The target is a VapC family toxin of a type II toxin-antitoxin system, from a Nitrososphaerota archaeon.

Target sequence: MTRRWRFRETGDAKLSLNARSYAFDAGVIFLFYAGVPSVRAFFDRVFAGRASGFVSEVNLAEFYYKTAEKKGVDVAEIQYRQVRGSPLKVVAPDEDTTREAALWKFRNRTLSLADCFAIATWRERAQILLTTDSELAKLKGVKSEYISVP

Starting minibinder: QKESESQKELKKELKKLQKKVGKVVKDKNPNIFEAIKILKKFAYKDDDDFFKNMIKQSIYFLSQTLKIYKK

This is the structural model for those sequences.
């Protein structure tokens, strides 16, 4: 049986703040802790129960080690435990998610592997992928909200 | 040596969070319990404005999360 990759269309004219579910990449979590107001609005919807938020274990790992590099392991541990204990749903890839991420990486060499796991998490579980990666945000078939880094 | 007004406010907020954690979450959310313990050990010693802002966002994150346990 030949499995065909299915791309989601870019949504017309809808505000991302109307979505009921989000996938988060590591960059968006960084911007929350940097105090970026547009990112906080998405987190507030998840905290209030108005939307579900999903983070892959792979993207959480990226968040951890990059935070540790910039601010030290104690800060990374605090924020890792905050995410894991929050209403955000930390999800482990299964075999289908891993295959899907691998295909995204194979087809898009400039994406990091972590980006590909964020895309696969979006496709499996969420309506919109929130991302700080401009190359990811340009992809056809991925419904994303690009959040620029200031 | 002198503590800023923003540091005094952060300490006050951390004391509030610690009381909530002791009442509500110790056994049911060990990640939040441990996050507050670690934060309390070192957050007061750094004068860096970027570090202070990060701590403020961490306190906000924790306070929003803890609202789950008021239901």
């Amino acid at each position: 049986m030949t499995r065909r990759w299915r791309f989601r269309e870019t949504g017309d004219a809808k505000l991302s703040l109307n979505a009921r579910s989000y996938a988060f990449d590591a960059g968006v979590i960084f911007l929350f802790y940097a105090g970026v107001p547009s990112v906080r609005a998405f987190f507030d919807r998840v905290f209030a129960g108005r939307a579900s938020g999903f983070v892959s274990e792979v993207n959480l790992a990226e968040f951890y080690y990059k935070t540790a590099e910039k601010k030290g392991v104690d800060v990374a541990e605090i924020q890792y435990r905050q995410v894991r204990g929050s209403p955000l749903k930390v999800v482990a890839p299964d075999e289908d998610t891993t295959r899907e991420a691998a295909l995204w990486k194979f087809r898009n060499r400039t994406l990091s592997l972590a980006d590909c796991f964020a895309i696969a998490t979006w496709r499996e579980r969420a309506q919109i992928l929130l991302t700080t990666d401009s190359e990811l945000a340009k992809l056809k078939g991925v419904k994303s909200e690009y959040i620029s880094v200031p | 040596q002198k503590e800023s007004e923003s540091q005094k406010e952060l300490k006050k907020e951390l004391k509030k969070l610690q009381k909530k954690v002791g009442k509500v979450v110790k056994d049911k959310n060990p990640n939040i319990f441990e996050a507050i313990k670690i934060l309390k050990k070192f957050a007061y010693k750094d004068d860096d404005d970027f570090f202070k802002n990060m701590i403020k966002q961490s306190i906000y994150f924790l306070s929003q999360t803890l609202k789950i346990y008021k239901k």

All structures and outcomes here come from computed predictions of the interface, and no affinity has been measured.

## Trial 1: Positions 58, 60, 62 and 64

What happens when binder helix 4 takes Ser58Glu, Tyr60Asp, Leu62Ile and Gln64Glu together?

Result: Predicted affinity falls sharply, and the binder can no longer be placed reliably. In the starting design, Ser58 and Leu62 meet target Gln82, Gln64 rests against Phe47, and Tyr60 touches Phe32 and Arg40 while hydrogen-bonding to Asp44. Removing a ring and adding negative charge near Asp44 may be costly, but no single substitution can be blamed.

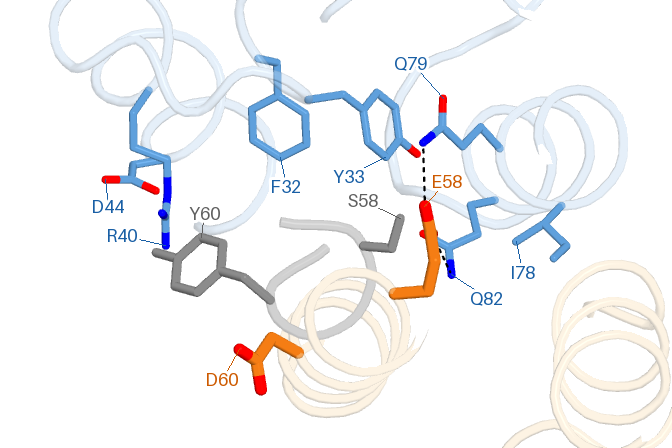
Ser58Glu and Tyr60Asp near target Phe32, Arg40, Asp44 and Gln82, with old side chains gray, new ones orange and target residues blue. Dashes in these pictures mark polar contacts in a single prediction; a bond that most other predictions lack is treated as absent in the text.

## Trial 2: Position 30

How does Pro30Gln, at the start of binder helix 3, affect the design?

Result: The predicted effect is strongly negative, with no dependable binding arrangement. Pro30 only grazes target Arg81, so contacts do not explain the loss. Proline's rigid backbone may help set the start of the helix.

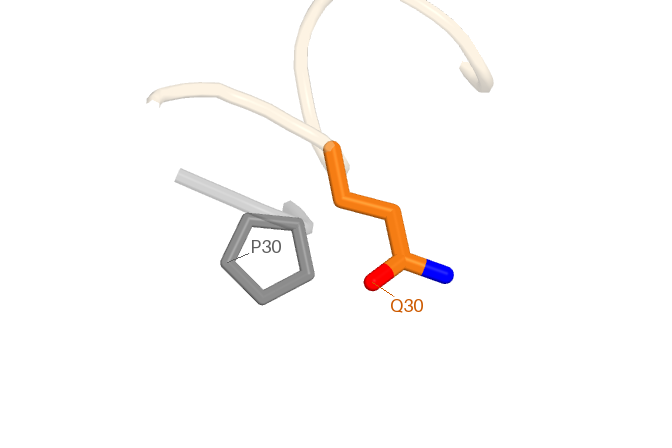
Pro30Gln, with no target residue near enough to be drawn.

## Trial 3: Position 32

What follows from Ile32Val in binder helix 3?

Result: The modelled interface deteriorates, and the binder's placement becomes uncertain. Ile32 lies against target Gly85. Glycine has no side chain to offer, so the binder may need isoleucine's extra carbon to reach the backbone there.

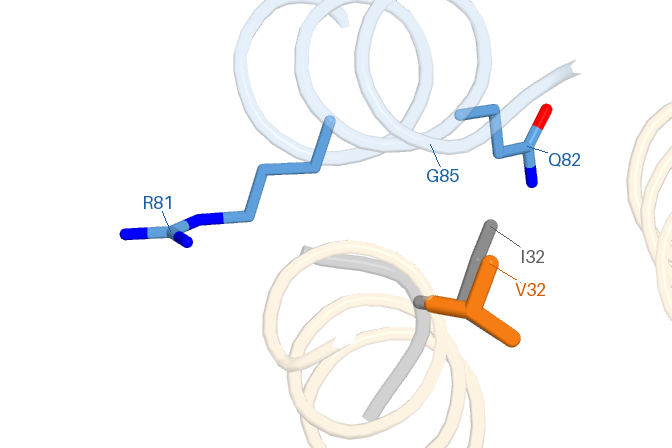
Ile32Val beside target Arg81, Gln82 and Gly85.

## Trial 4: Position 57

What does Gln57Phe do in binder helix 4?

Result: Predicted affinity is about the same, although the binder shifts. Gln57 touches target Tyr33 and Gly35 and hydrogen-bonds to Arg40; the new ring instead meets Phe32, Tyr33, Phe47, Gln82 and Ser86. Binder Phe50 and Asn53 gain contact with Tyr33, and Met54 with Ile78, while Tyr60 loses Phe32, Arg40 and its bond to Asp44. Gains and losses appear to cancel, and the starting design remains the current lead.

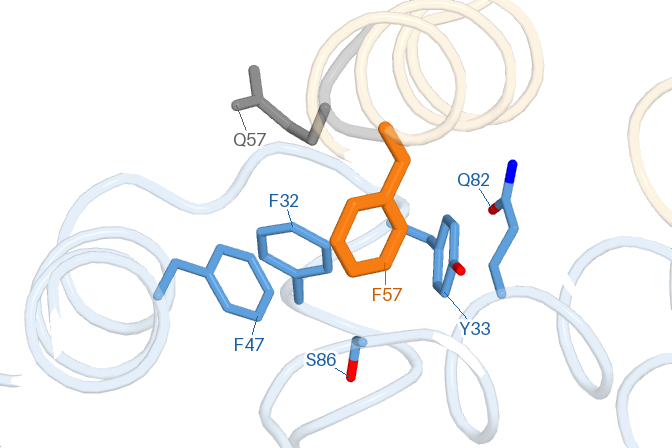
Gln57Phe among target Phe32, Tyr33, Phe47, Gln82 and Ser86, with the old binder laid onto the new pose.

## Trial 5: Position 68

How does the design respond to Ile68Leu, late in binder helix 4?

Result: It is expected to be a weaker binder, and its position on the target is unresolved. Ile68 merely brushes target Pro87, and leucine differs only in branching, so the contacts offer little explanation.

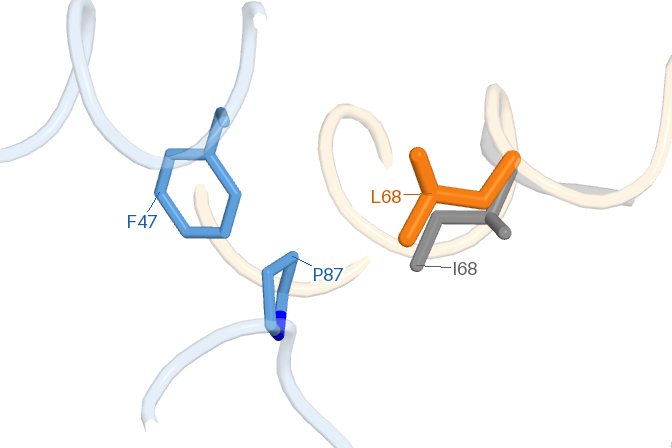
Ile68Leu near target Phe47 and Pro87.

## Trial 6: Position 64

Where does Gln64Arg, also in helix 4, take the design?

Result: Predicted affinity falls, and no trustworthy model of the complex emerges. Gln64 rests against target Phe47. Neutral glutamine may suit this aromatic surface better than a charged side chain, which would also fit the glutamate in trial 1 without proving its part there.

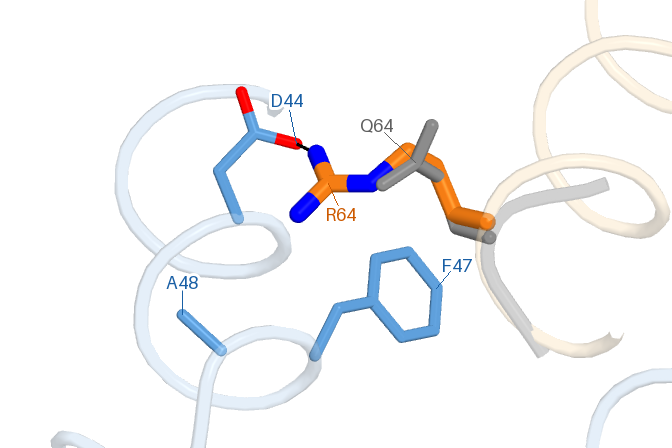
Gln64Arg near target Asp44, Phe47 and Ala48.

## Trial 7: Position 34

What comes of the charge reversal Glu34Arg in binder helix 3?

Result: The predicted effect is negative, leaving the binding arrangement in doubt. Glu34 lies against target Arg81, whose charge it complements. An arginine would put two positive groups side by side, and repulsion is a plausible cause.

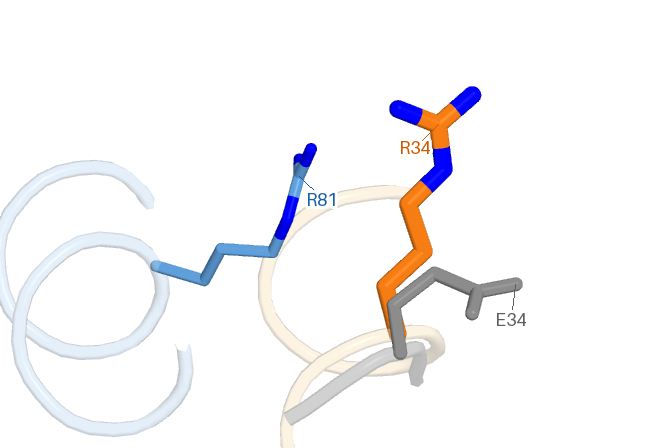
Glu34Arg beside target Arg81.

## Trial 8: Position 38

What is the effect of Ile38Met, a turn further along helix 3?

Result: Predicted affinity rises greatly, and this design becomes the current lead. Both side chains contact target Glu77 and Ile78, so new partners do not account for the gain. Methionine is longer, unbranched and flexible, and may fit the same surface more closely.

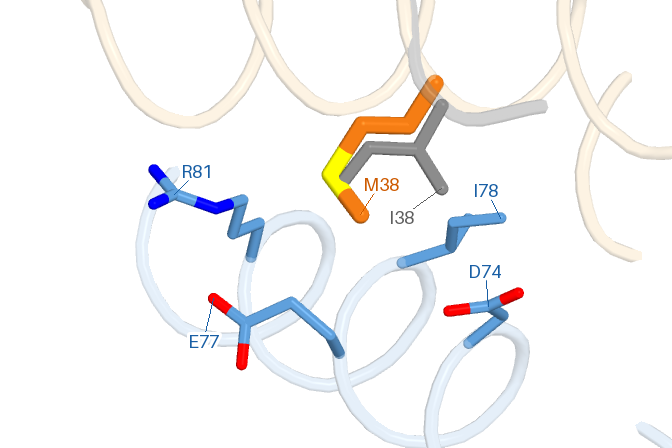
Ile38Met near target Asp74, Glu77, Ile78 and Arg81.

## Trial 9: Positions 7, 35, 57 and 61

How do Gln7Ile in binder helix 1, Ala35Ser in helix 3, and Gln57Asn and Phe61Leu in helix 4 fare together?

Result: The modelled interface improves, and all four substitutions enter the current lead. Position 7 has no lasting target contact either way. Where Ala35 only skims the target, Ser35 hydrogen-bonds to Gln82 and the Ile78 backbone. Asn57 keeps glutamine's contact with Tyr33 and bond to Arg40, trades Gly35 for Phe32, and adds a bond to the Tyr33 backbone.

The smaller Leu61 retains target Phe32, Phe47, Gln82 and Ser86 but gives up Tyr33, Phe43 and Val83, while binder Tyr60 gains Phe47. The added hydrogen bonds may help, but the credit belongs to the set.

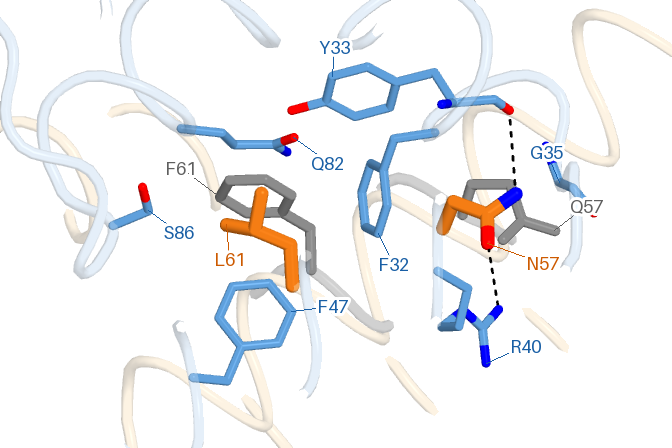
Phe61Leu and Gln57Asn among target Phe32, Tyr33, Arg40, Phe47, Gln82 and Ser86.

## Trial 10: Position 43

What does Ala43Ser in binder helix 3 bring?

Result: The predicted effect is neutral, and the current lead keeps alanine. Neither small side chain stays in touch with the target, so the added hydroxyl has no evident partner there.

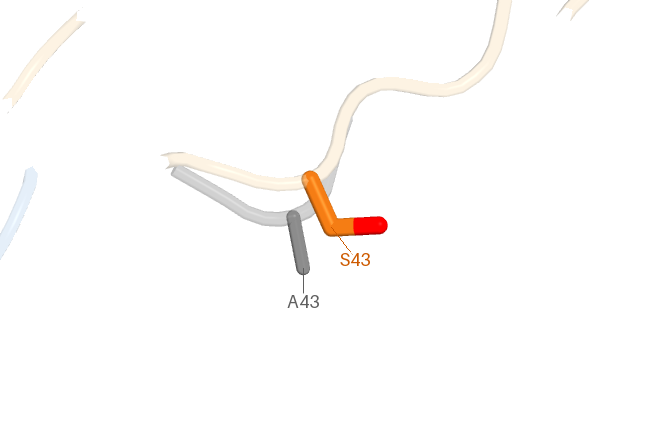
Ala43Ser, with no target residue within drawing range.

## Trial 11: Position 54

How does Met54Lys in binder helix 4 turn out?

Result: This variant is expected to be a weaker binder. Met54 sits against target Val75, whereas the lysine meets Lys71 instead. Exchanging a hydrophobic contact for a positively charged neighbor probably explains the decline.

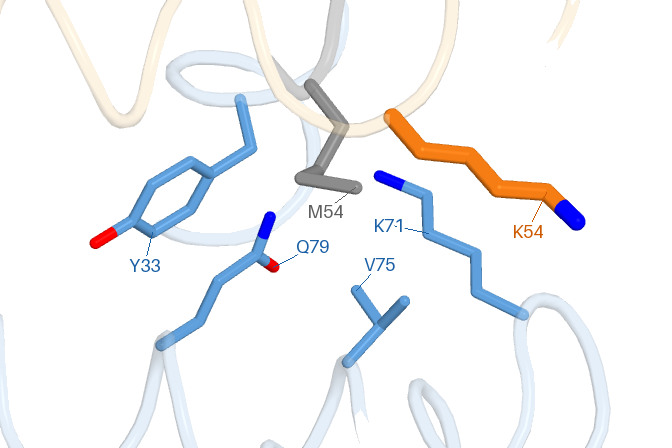
Met54Lys near target Tyr33, Lys71, Val75 and Gln79.

## Trial 12: Position 62

What happens when Leu62Ile, part of trial 1, is made alone on the current lead?

Result: Predicted affinity holds roughly steady, and leucine stays. Leu62 leans on target Gln82, which isoleucine hardly reaches. Binder Ser35 also loses its hydrogen bonds to Ile78 and Gln82, though it touches the latter. Those bonds therefore seem dispensable here, and Leu62Ile looks an unlikely sole cause of the outcome in trial 1.

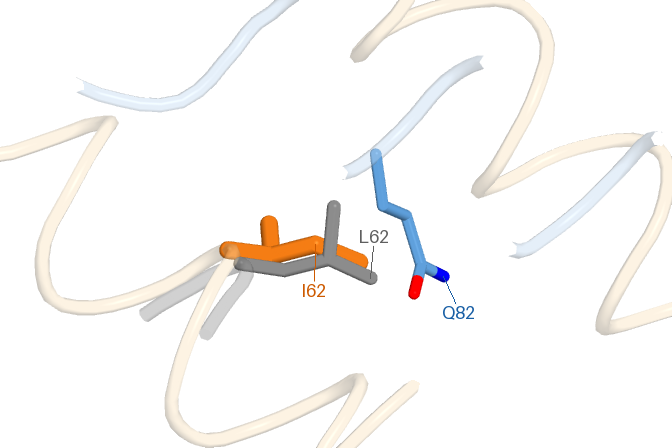
Leu62Ile beside target Gln82.

## Trial 13: Position 29

What does Asn29Arg do in the binder loop before helix 3?

Result: The modelled interface deteriorates severely, with no reliable placement of the binder. Asn29 hydrogen-bonds to the backbone of target Gly85. Arginine is probably too long to reproduce that bond, and asparagine may also cap the helix that follows.

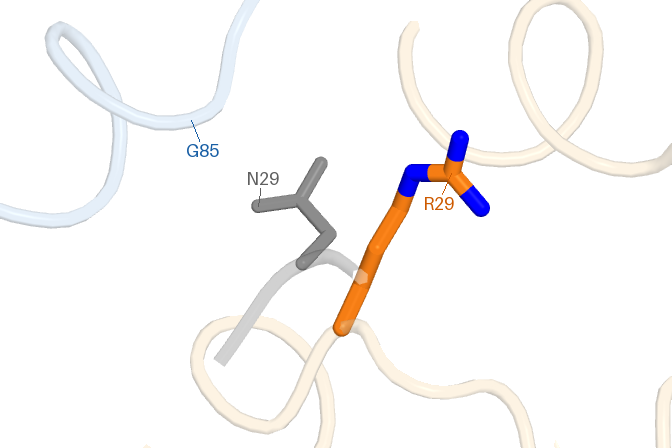
Asn29Arg beside target Gly85.

## Trial 14: Position 50

What follows from Phe50Asp, early in binder helix 4?

Result: Predicted affinity is essentially unchanged, so phenylalanine stays. Phe50 rests on target Lys71, while aspartate makes no lasting contact despite its opposite charge. The ring's contact seems to contribute little.

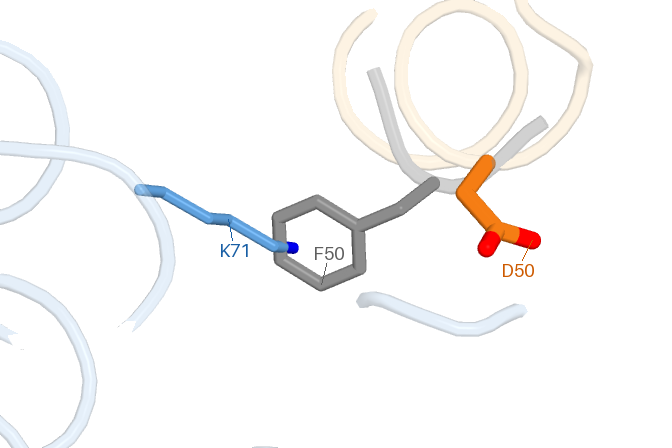
Phe50Asp near target Lys71.

## Trial 15: Position 42

How does Phe42Lys in binder helix 3 change the design?

Result: The predicted effect is positive, and Lys42 joins the current lead. Phe42 contacts target Asp74, Val75 and Ile78. Lysine keeps Asp74 and Ile78 and forms a salt bridge with Asp74, while binder Phe51 picks up Val75. Pairing the charge while retaining carbon contact plausibly supplies the gain, even though binder Asp46 now lies near the like charge of Asp74.

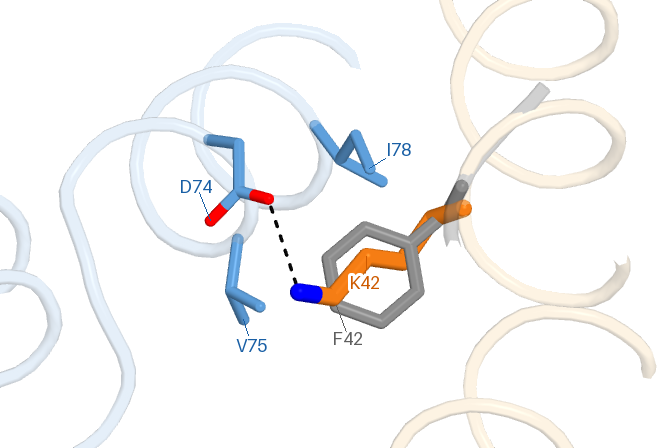
Phe42Lys beside target Asp74, Val75 and Ile78.

## Trial 16: Position 38

What comes of Met38Leu in binder helix 3?

Result: Predicted affinity falls. Leucine keeps target Ile78 but loses methionine's contact with Glu77, and a new contact between binder Asn31 and Arg84 does not compensate. Isoleucine reaches Glu77 yet also trails methionine, so the preference seems to be for a long, unbranched shape.

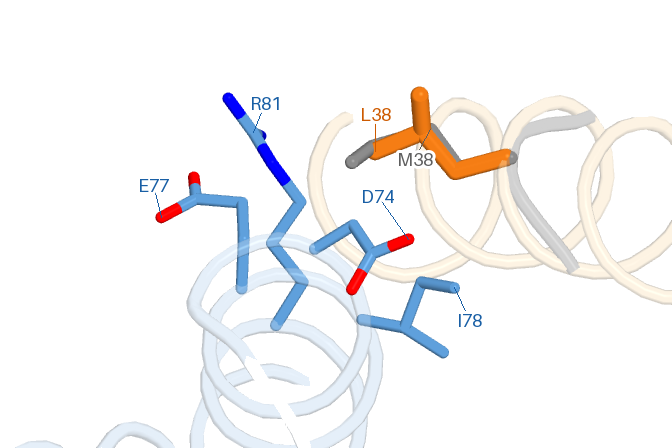
Met38Leu near target Asp74, Glu77, Ile78 and Arg81.

## Trial 17: Position 60

What is the effect of Tyr60Trp in binder helix 4?

Result: The modelled interface is about as good as before, and tyrosine is retained. Tryptophan keeps target Phe32, Arg40, Asp44 and Phe47 and adds Phe43, but loses the hydrogen bond to Asp44. Binder Asn53 gains a bond to the Ala34 backbone and Asn57 touches Phe32, while Leu61 leaves Ser86. Aromatic coverage may matter more here than the hydroxyl.

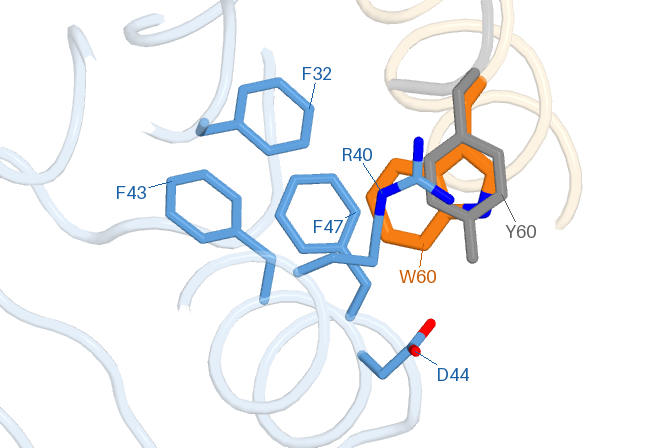
Tyr60Trp among target Phe32, Arg40, Phe43, Asp44 and Phe47.

## Trial 18: Position 57

How does Asn57Trp in binder helix 4 fare?

Result: A weaker binder is expected, so asparagine stays. Tryptophan touches target Phe32, Tyr33 and Arg40 but lacks asparagine's hydrogen bonds to Arg40 and the Tyr33 backbone. Binder Ser35 loses its bonds too, Lys42 trades Ile78 for Val75, and Phe50 gains Phe30 and Tyr33. Phenylalanine's neutral outcome at 57 comes in an earlier design and with a shift, so rings are not excluded, but here bulk seems a poor exchange for polar bonds.

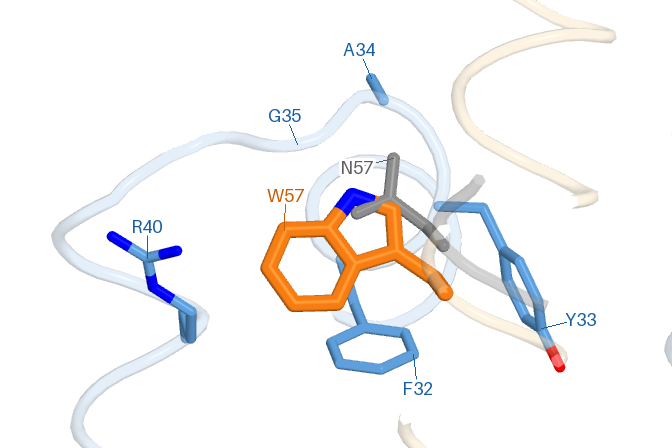
Asn57Trp near target Phe32, Tyr33, Ala34, Gly35 and Arg40.

## What the predictions favor

The best design overall comes from trial 15 and carries Gln7Ile, Ala35Ser, Ile38Met, Phe42Lys, Gln57Asn and Phe61Leu. Its interface is modelled with confidence, and it is expected to be a far stronger binder than the start.

Final sequence: QKESESIKELKKELKKLQKKVGKVVKDKNPNIFESIKMLKKKAYKDDDDFFKNMIKNSIYLLSQTLKIYKK

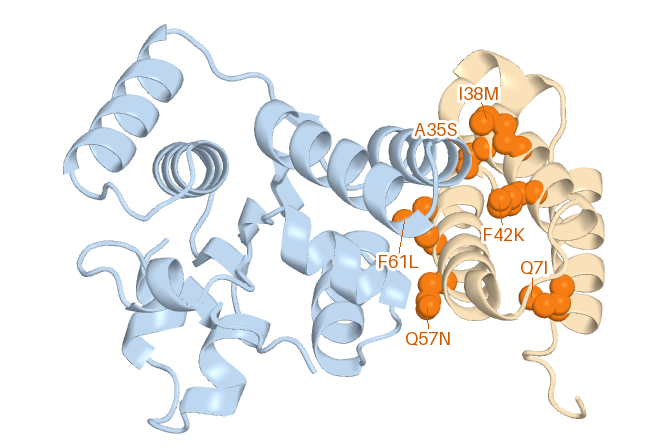
The final complex, with the target pale blue, the binder pale orange and side chains that differ from the start as orange spheres.

Along binder helix 3 and its preceding loop, the predictions favor flexible Met38 over target Glu77 and Ile78, and positive Lys42 beside Asp74. They also favor keeping acidic Glu34 next to Arg81, Asn29 and Ile32 against Gly85, and Pro30 at the helix start.

On binder helix 4, they favor hydrophobic Met54 against target Val75, a small hydrogen-bonding residue at 57 for Tyr33 and Arg40, and neutral Gln64 against Phe47. An aromatic residue at 60 and a hydrophobic one at 61 cover Phe32 and Phe47, although Leu61, like Ser35, is supported only as part of a set. Binder positions 43, 50 and 62 tolerate the substitutions tried singly.

The changes to avoid are positive charge at binder positions 29, 34, 54 and 64, branched side chains at 38, tryptophan at 57, and the combined acidic substitutions at 58, 60 and 64. Even conservative changes at 32 and 68 lower predicted affinity, so the predictions favor isoleucine at both.